The starting design was a 119-residue nanobody (VHH) directed at an Exiguobacterium protein annotated as a group-specific protein. Every structure and binding effect described here is a computed estimate that experiments would have to confirm.

Target sequence: MNFYIGSRFANIERVRALRDRLLSQGHTHTYDWTTNDRATSLEDLQAIGTSEFEAIRASDFVVILLPAGNSSHVELGIALGAGVPVFIHDATNRFDDVETTSTFYHLPHVTQLTGPLEDVPLAITTHFARNAR

Starting nanobody: QVQLQESGGGLVQAGGSLRLSCAASGTTISSYSMGWYRQAPGKQREWVAGIDSDGITFYADFVKGRFTISRDNAKNTVFLQMNSLKPEDTAVYYCNRHNDDTPLMLDPWGKGTQVTVSS

Residues are numbered sequentially along each chain, not by an antibody scheme. The nanobody sat against the target loop running from S7 to N11. From CDR2, D52 and D54 formed salt bridges with target R8, while F58 lay against target F9 and A10. From CDR3, H98 packed on target F9, D100 hydrogen-bonded to that residue's backbone, D101 engaged target N70 and S71, and L104 rested on target L45. Framework D61 lay near the like-charged target E13. All swaps below were made in the nanobody.

## Variant 1: D101S/P103R

D101S/P103R was predicted to be strongly beneficial and became the current lead. In CDR3, P103 had only grazed target N36, R38 and A39. With a shift in pose, R103 formed salt bridges with the target's helical E52 and E75, hydrogen-bonded to the backbone of S7, and packed against R8, F9 and W33. Arginine suits such a site, offering a long stem for aromatic neighbors and a charged tip for acids. S101 kept a hydrogen bond to target S71 but gave up the other contacts of D101. The arginine was the likelier source of the gain, although the swaps were not separated.

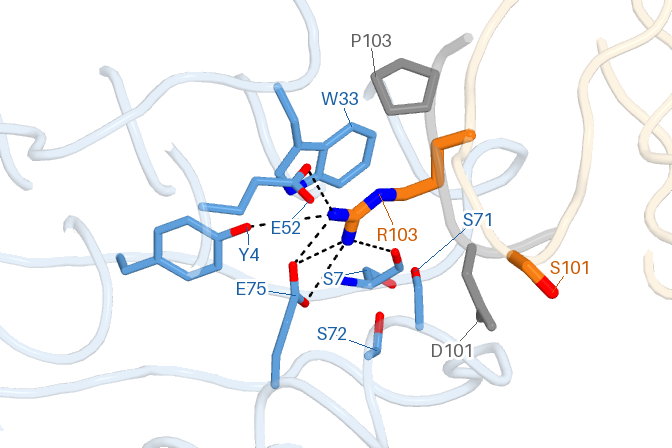
P103R and D101S near target S7, W33, E52, S71 and E75, with the old binder laid onto the new pose; old side chains are gray, new ones orange and target residues blue. Only one of the repeated predictions is pictured each time, with dashes for its possible hydrogen bonds; only those that persist from model to model count as bonds in the text.

## Variant 2: D52S/D100N

The pair D52S/D100N was computed to be unfavorable. In the current lead, both aspartates formed salt bridges with target R8. S52 made no lasting contact, N100 merely brushed target S71, and nanobody D54 lost its own bridge to R8. Stripping away so much charge pairing around one arginine probably explained the decline.

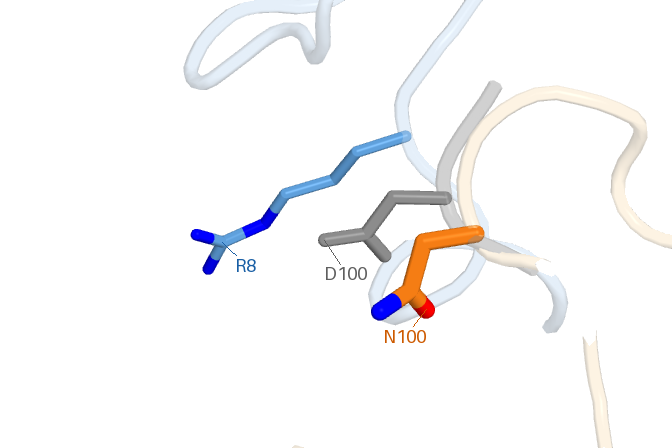
D100N shown with target R8.

## Variant 3: P108V

P108V was predicted to be severely deleterious. P108, late in CDR3, had packed against target R38, and with valine there the complex could not be modelled reliably. Proline restricts the backbone, so loop shape may have been involved, but no contact revealed the cause.

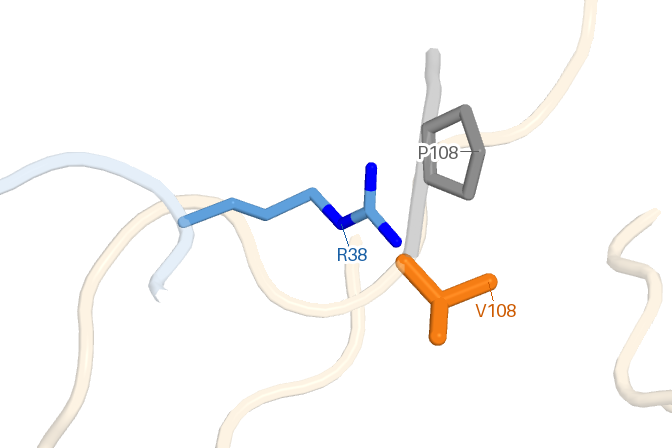
P108V beside target R38, with the variant laid onto the earlier design's pose.

## Variant 4: P108Q

P108Q came out neutral in the prediction, and the current lead kept its proline. Glutamine made only glancing contact with target R38. Neither the proline ring nor its packing was therefore indispensable, and loss of rigidity alone could not explain the valine result.

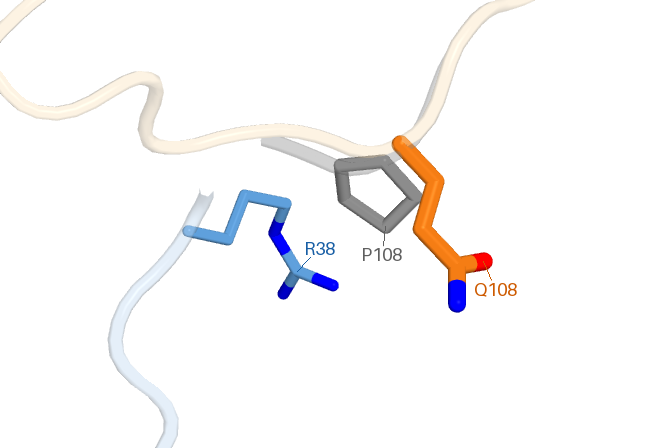
P108Q beside target R38.

## Variant 5: S101F/L106W/D107E

Together, the CDR3 swaps S101F/L106W/D107E were computed to be unfavorable. F101 traded the serine's hydrogen bond with target S71 for packing on N70 and V74. W106 retained the leucine's backbone hydrogen bond to target R38 and spread across A39, T40, S41 and L45. E107 added a backbone hydrogen bond to R38, which D107 had scarcely reached. More contact did not make a better design, perhaps because the lost bond mattered or the bulky rings fitted awkwardly.

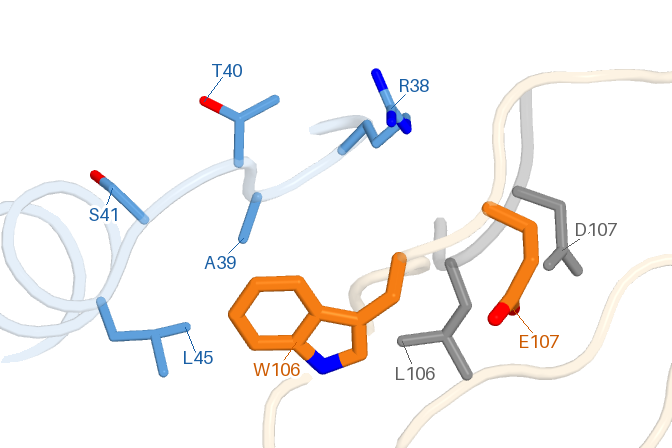
L106W and D107E alongside target R38, A39, T40, S41 and L45.

## Variant 6: I51T/F58L/D100S

I51T/F58L/D100S was predicted to be beneficial, and all three swaps passed into the current lead. Position 51 in CDR2 had no steady target contact before or after. L58 kept the phenylalanine's packing on target A10 and N11 but no longer reached P67, and S100 gave up the salt bridge to target R8. Meanwhile, nanobody W47 gained packing on target A10, and I56 on R8.

No single swap could be credited. The bridge from D100 was evidently expendable here, which suggested that D52S had been the costlier part of variant 2.

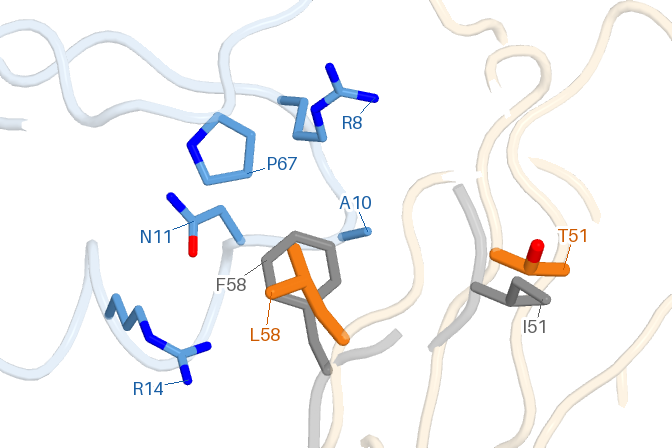
F58L and I51T with target R8, A10, N11, R14 and P67.

## Variant 7: P108S

The prediction for P108S was deleterious. Serine replaced the proline's packing on target R38 with a hydrogen bond, while framework Y37 lost its packing on target F9. That distant loss may have outweighed the new bond, though the three swaps at this position followed no simple rule of size or polarity.

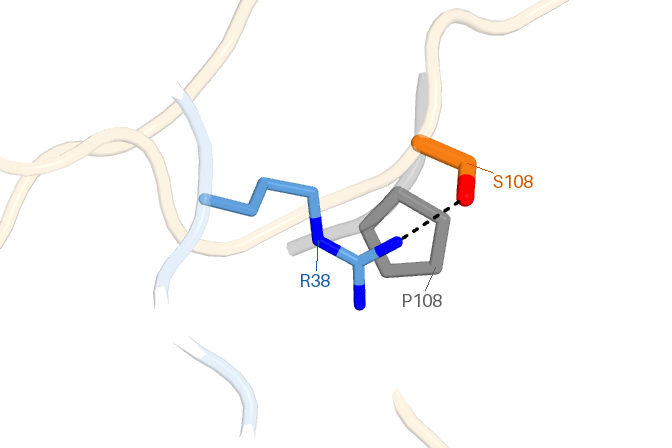
P108S beside target R38.

## Variant 8: R103N/M105P

R103N/M105P was computed to be highly unfavorable, and no dependable pose emerged. Asparagine is uncharged and too short to reproduce the arginine's bridges to target E52 and E75. Proline removed the methionine that had packed on target R38 and also constrained the CDR3 backbone. Either change could have done the damage.

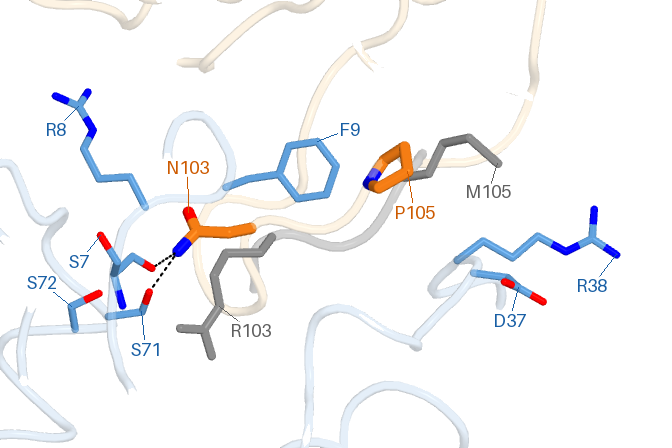
R103N and M105P near target S7, R8, F9, D37, R38 and S71.

## Variant 9: R103Y

On its own, R103Y was predicted to be strongly deleterious. The nanobody could no longer be placed with confidence. Tyrosine might in principle pack against target F9 and W33, but it brings no positive charge for E52 and E75. This single swap tied the predicted interface directly to R103 and suggested that bulk could not replace the arginine's chemistry.

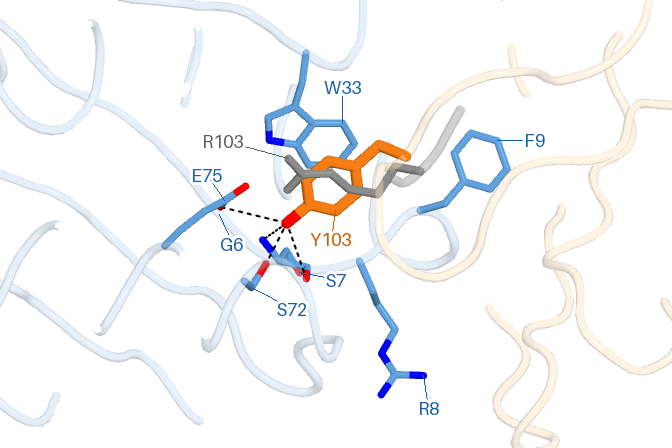
R103Y among target S7, R8, F9, W33, S72 and E75.

## Variant 10: L106Q

L106Q was computed to be favorable and joined the current lead. By this stage L106 only skimmed target R38, and glutamine did the same, so the contacts did not explain the gain. A polar side chain may simply have suited a CDR3 position with little target surface to cover it.

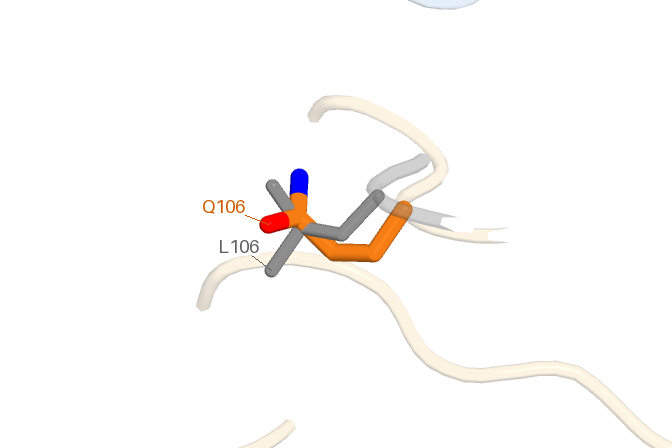
L106Q, with no target residue close enough to be drawn.

## Variant 11: L104N

A large deleterious effect was predicted for L104N. The leucine had packed against target N36 and the helical I48. Asparagine instead hydrogen-bonded to the backbone of target D37 and lay against A39. New contacts appeared from nanobody T102 to target L45 and from Q106 to R38, while framework D61 lost its hydrogen bond with target E13. The two side chains are similar in size, so the loss of hydrophobic packing on I48 was a plausible cause.

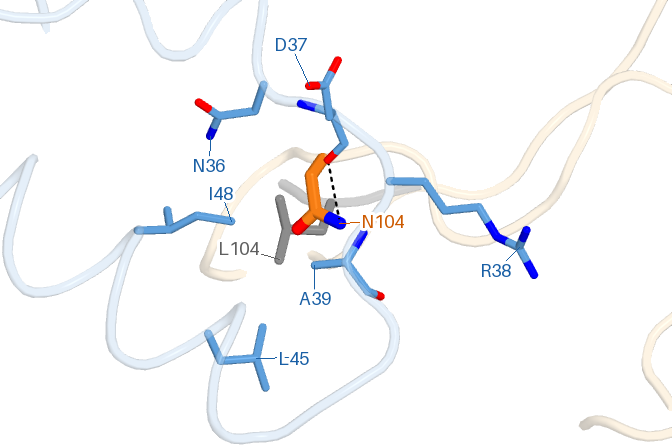
L104N near target N36, D37, R38, A39, L45 and I48.

## Variant 12: L58F

Restoring the original CDR2 residue with L58F was predicted to be neutral, so leucine stayed. Phenylalanine kept the packing on target A10 and N11 and added R8 and P67, but nanobody I56 lost its contact with R8. Either hydrophobic side chain served, which hinted that F58L had not driven the gain in variant 6.

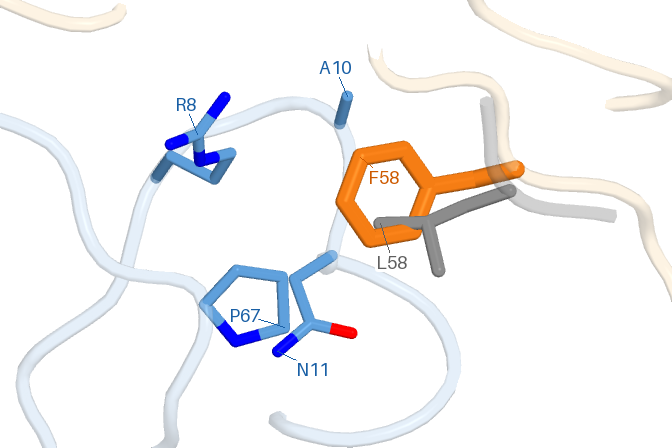
L58F against target R8, A10, N11 and P67.

## Variant 13: D54N/R103K

D54N/R103K, though chemically conservative, was computed to be very unfavorable. No trustworthy pose was obtained. N54 lacked the charge that had paired with target R8. K103 kept a positive charge, but lysine lacks the flat, branched tip that lets arginine hydrogen-bond in several directions, as it had to target S7, E52 and E75. With both sites altered, lysine alone could not be blamed.

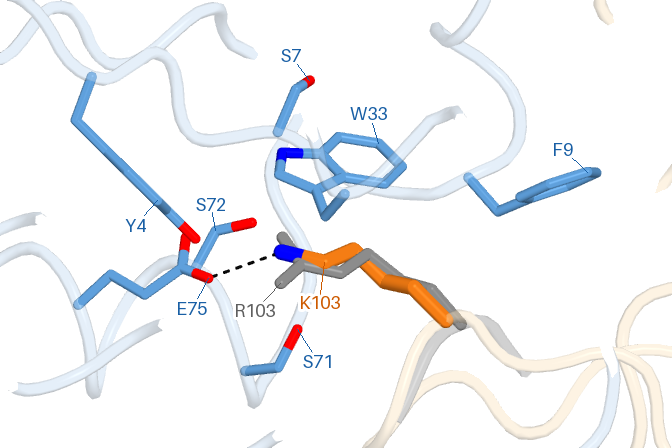
R103K among target Y4, S7, F9, W33, S71 and E75.

## Variant 14: S101G/R103Y

For S101G/R103Y, the predicted effect was sharply deleterious. The position of the nanobody was again uncertain. Glycine removed the side chain from a residue that had hydrogen-bonded to target S71, and any flexibility it added did not rescue the tyrosine. R103Y had already caused a comparable loss alone, so little could be learned about position 101.

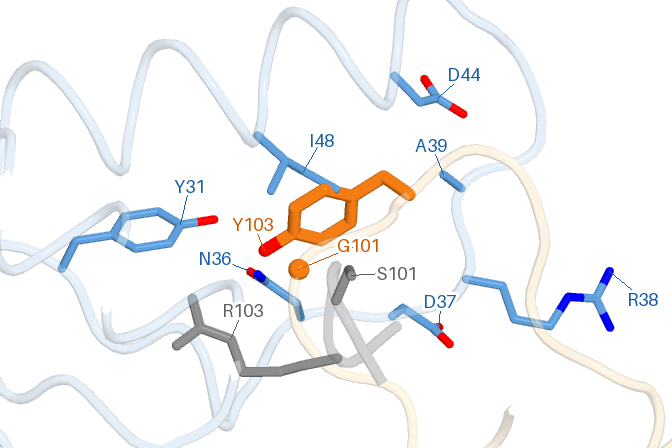
R103Y and S101G near target Y31, N36, D37, R38 and I48, with the variant laid onto the earlier design's pose.

## Variant 15: D52K/S101T

D52K/S101T was computed to be unfavorable. T101 preserved the hydrogen bond to target S71, but K52 put a positive charge where aspartate had paired with target R8, and it found no stable partner. Nanobody D54 and I56 also lost hold of R8, while framework Q44 and R45 picked up contacts with target R16. As in variant 2, replacing D52 coincided with loss of the neighboring salt bridge, suggesting that it helped seat CDR2.

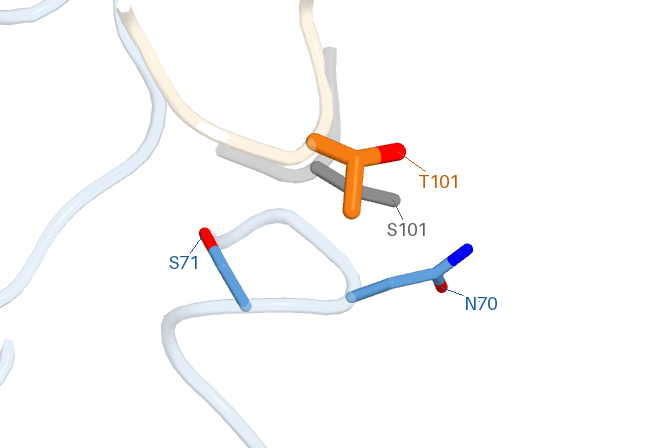
S101T beside target N70 and S71.

## Variant 16: H98W/R103N

The combination H98W/R103N was predicted to be heavily deleterious and gave no convincing pose. H98 had packed on target F9, and the larger tryptophan may have crowded that spot. However, asparagine again removed the arginine's salt bridges, which could have been enough to explain the result.

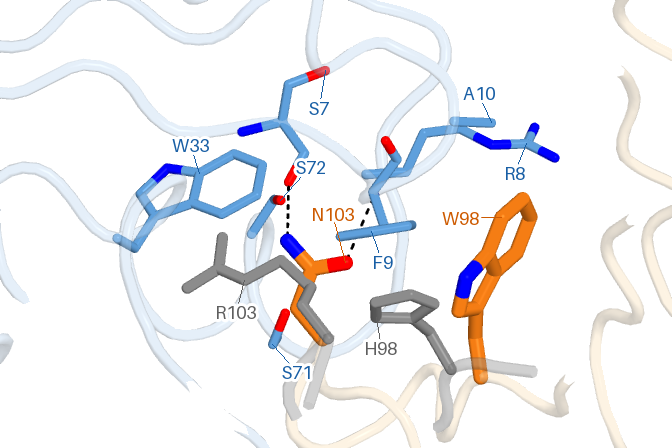
R103N and H98W near target S7, R8, F9, A10, W33 and S71.

## Variant 17: R103N/M105P

Tried again, now with Q106 present, R103N/M105P was still computed to be highly unfavorable. As before, it removed the residues that had engaged target E52, E75 and R38, and the complex could not be positioned reliably. The benefit of L106Q did not compensate.

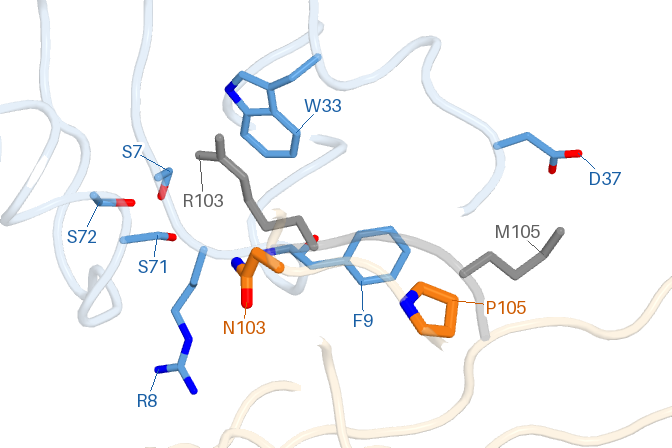
R103N and M105P near target S7, R8, F9, W33, D37 and S71.

## Variant 18: D52I/R103S

D52I/R103S was predicted to be deleterious by a wide margin. No well-defined pose remained. Isoleucine could not form the salt bridge with target R8, and serine was too small and uncharged to reach and pair with target E52 and E75. Charge pairing was thus removed from CDR2 and CDR3 at once, and the two costs could not be separated.

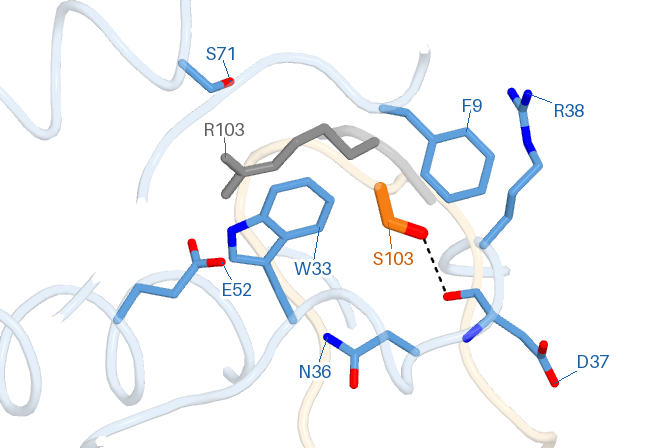
R103S near target F9, W33, N36, D37, R38, E52 and S71.

## The resulting design

The best design was variant 10, which carried I51T/F58L/D100S/D101S/P103R/L106Q. It was computed to be far more favorable than the start, with a confidently modelled interface.

Final nanobody: QVQLQESGGGLVQAGGSLRLSCAASGTTISSYSMGWYRQAPGKQREWVAGTDSDGITLYADFVKGRFTISRDNAKNTVFLQMNSLKPEDTAVYYCNRHNSSTRLMQDPWGKGTQVTVSS

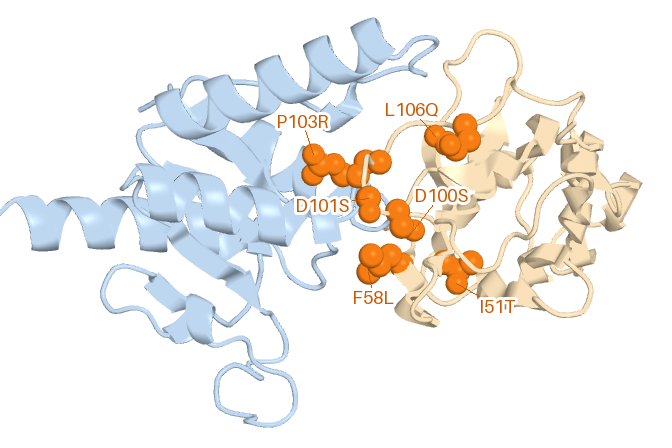
The whole final complex, with the target pale blue, the nanobody pale orange and side chains that differ from the start shown as orange spheres.

## What this target wants

Above all, the predictions favor arginine at nanobody position 103, pairing with target E52 and E75 while packing on F9 and W33. Every variant that replaced it lost a reliable pose, although only tyrosine was tested alone. They also favor a hydrophobic side chain at 104, with leucine against target I48, and aspartates at 52 and 54 facing target R8. A third acid at 100 was unnecessary.

Around these anchors, the modelled interface used nanobody Y37 and H98 on target F9, W47 on A10, I12 and E13, and I56 on R8 and P67. Framework D61 formed a salt bridge with target R14, and M105 and P108 packed on R38. The predictions support a small polar residue at 101 next to target S71, either leucine or phenylalanine at 58, and glutamine over leucine at 106.

They argue against removing or reversing the charge at 52, placing polar asparagine at 104, or putting valine or serine at 108, where glutamine was tolerated. Adding aromatic bulk at 101 and 106 brought no predicted benefit in the combination tried, despite the extra target surface it covered.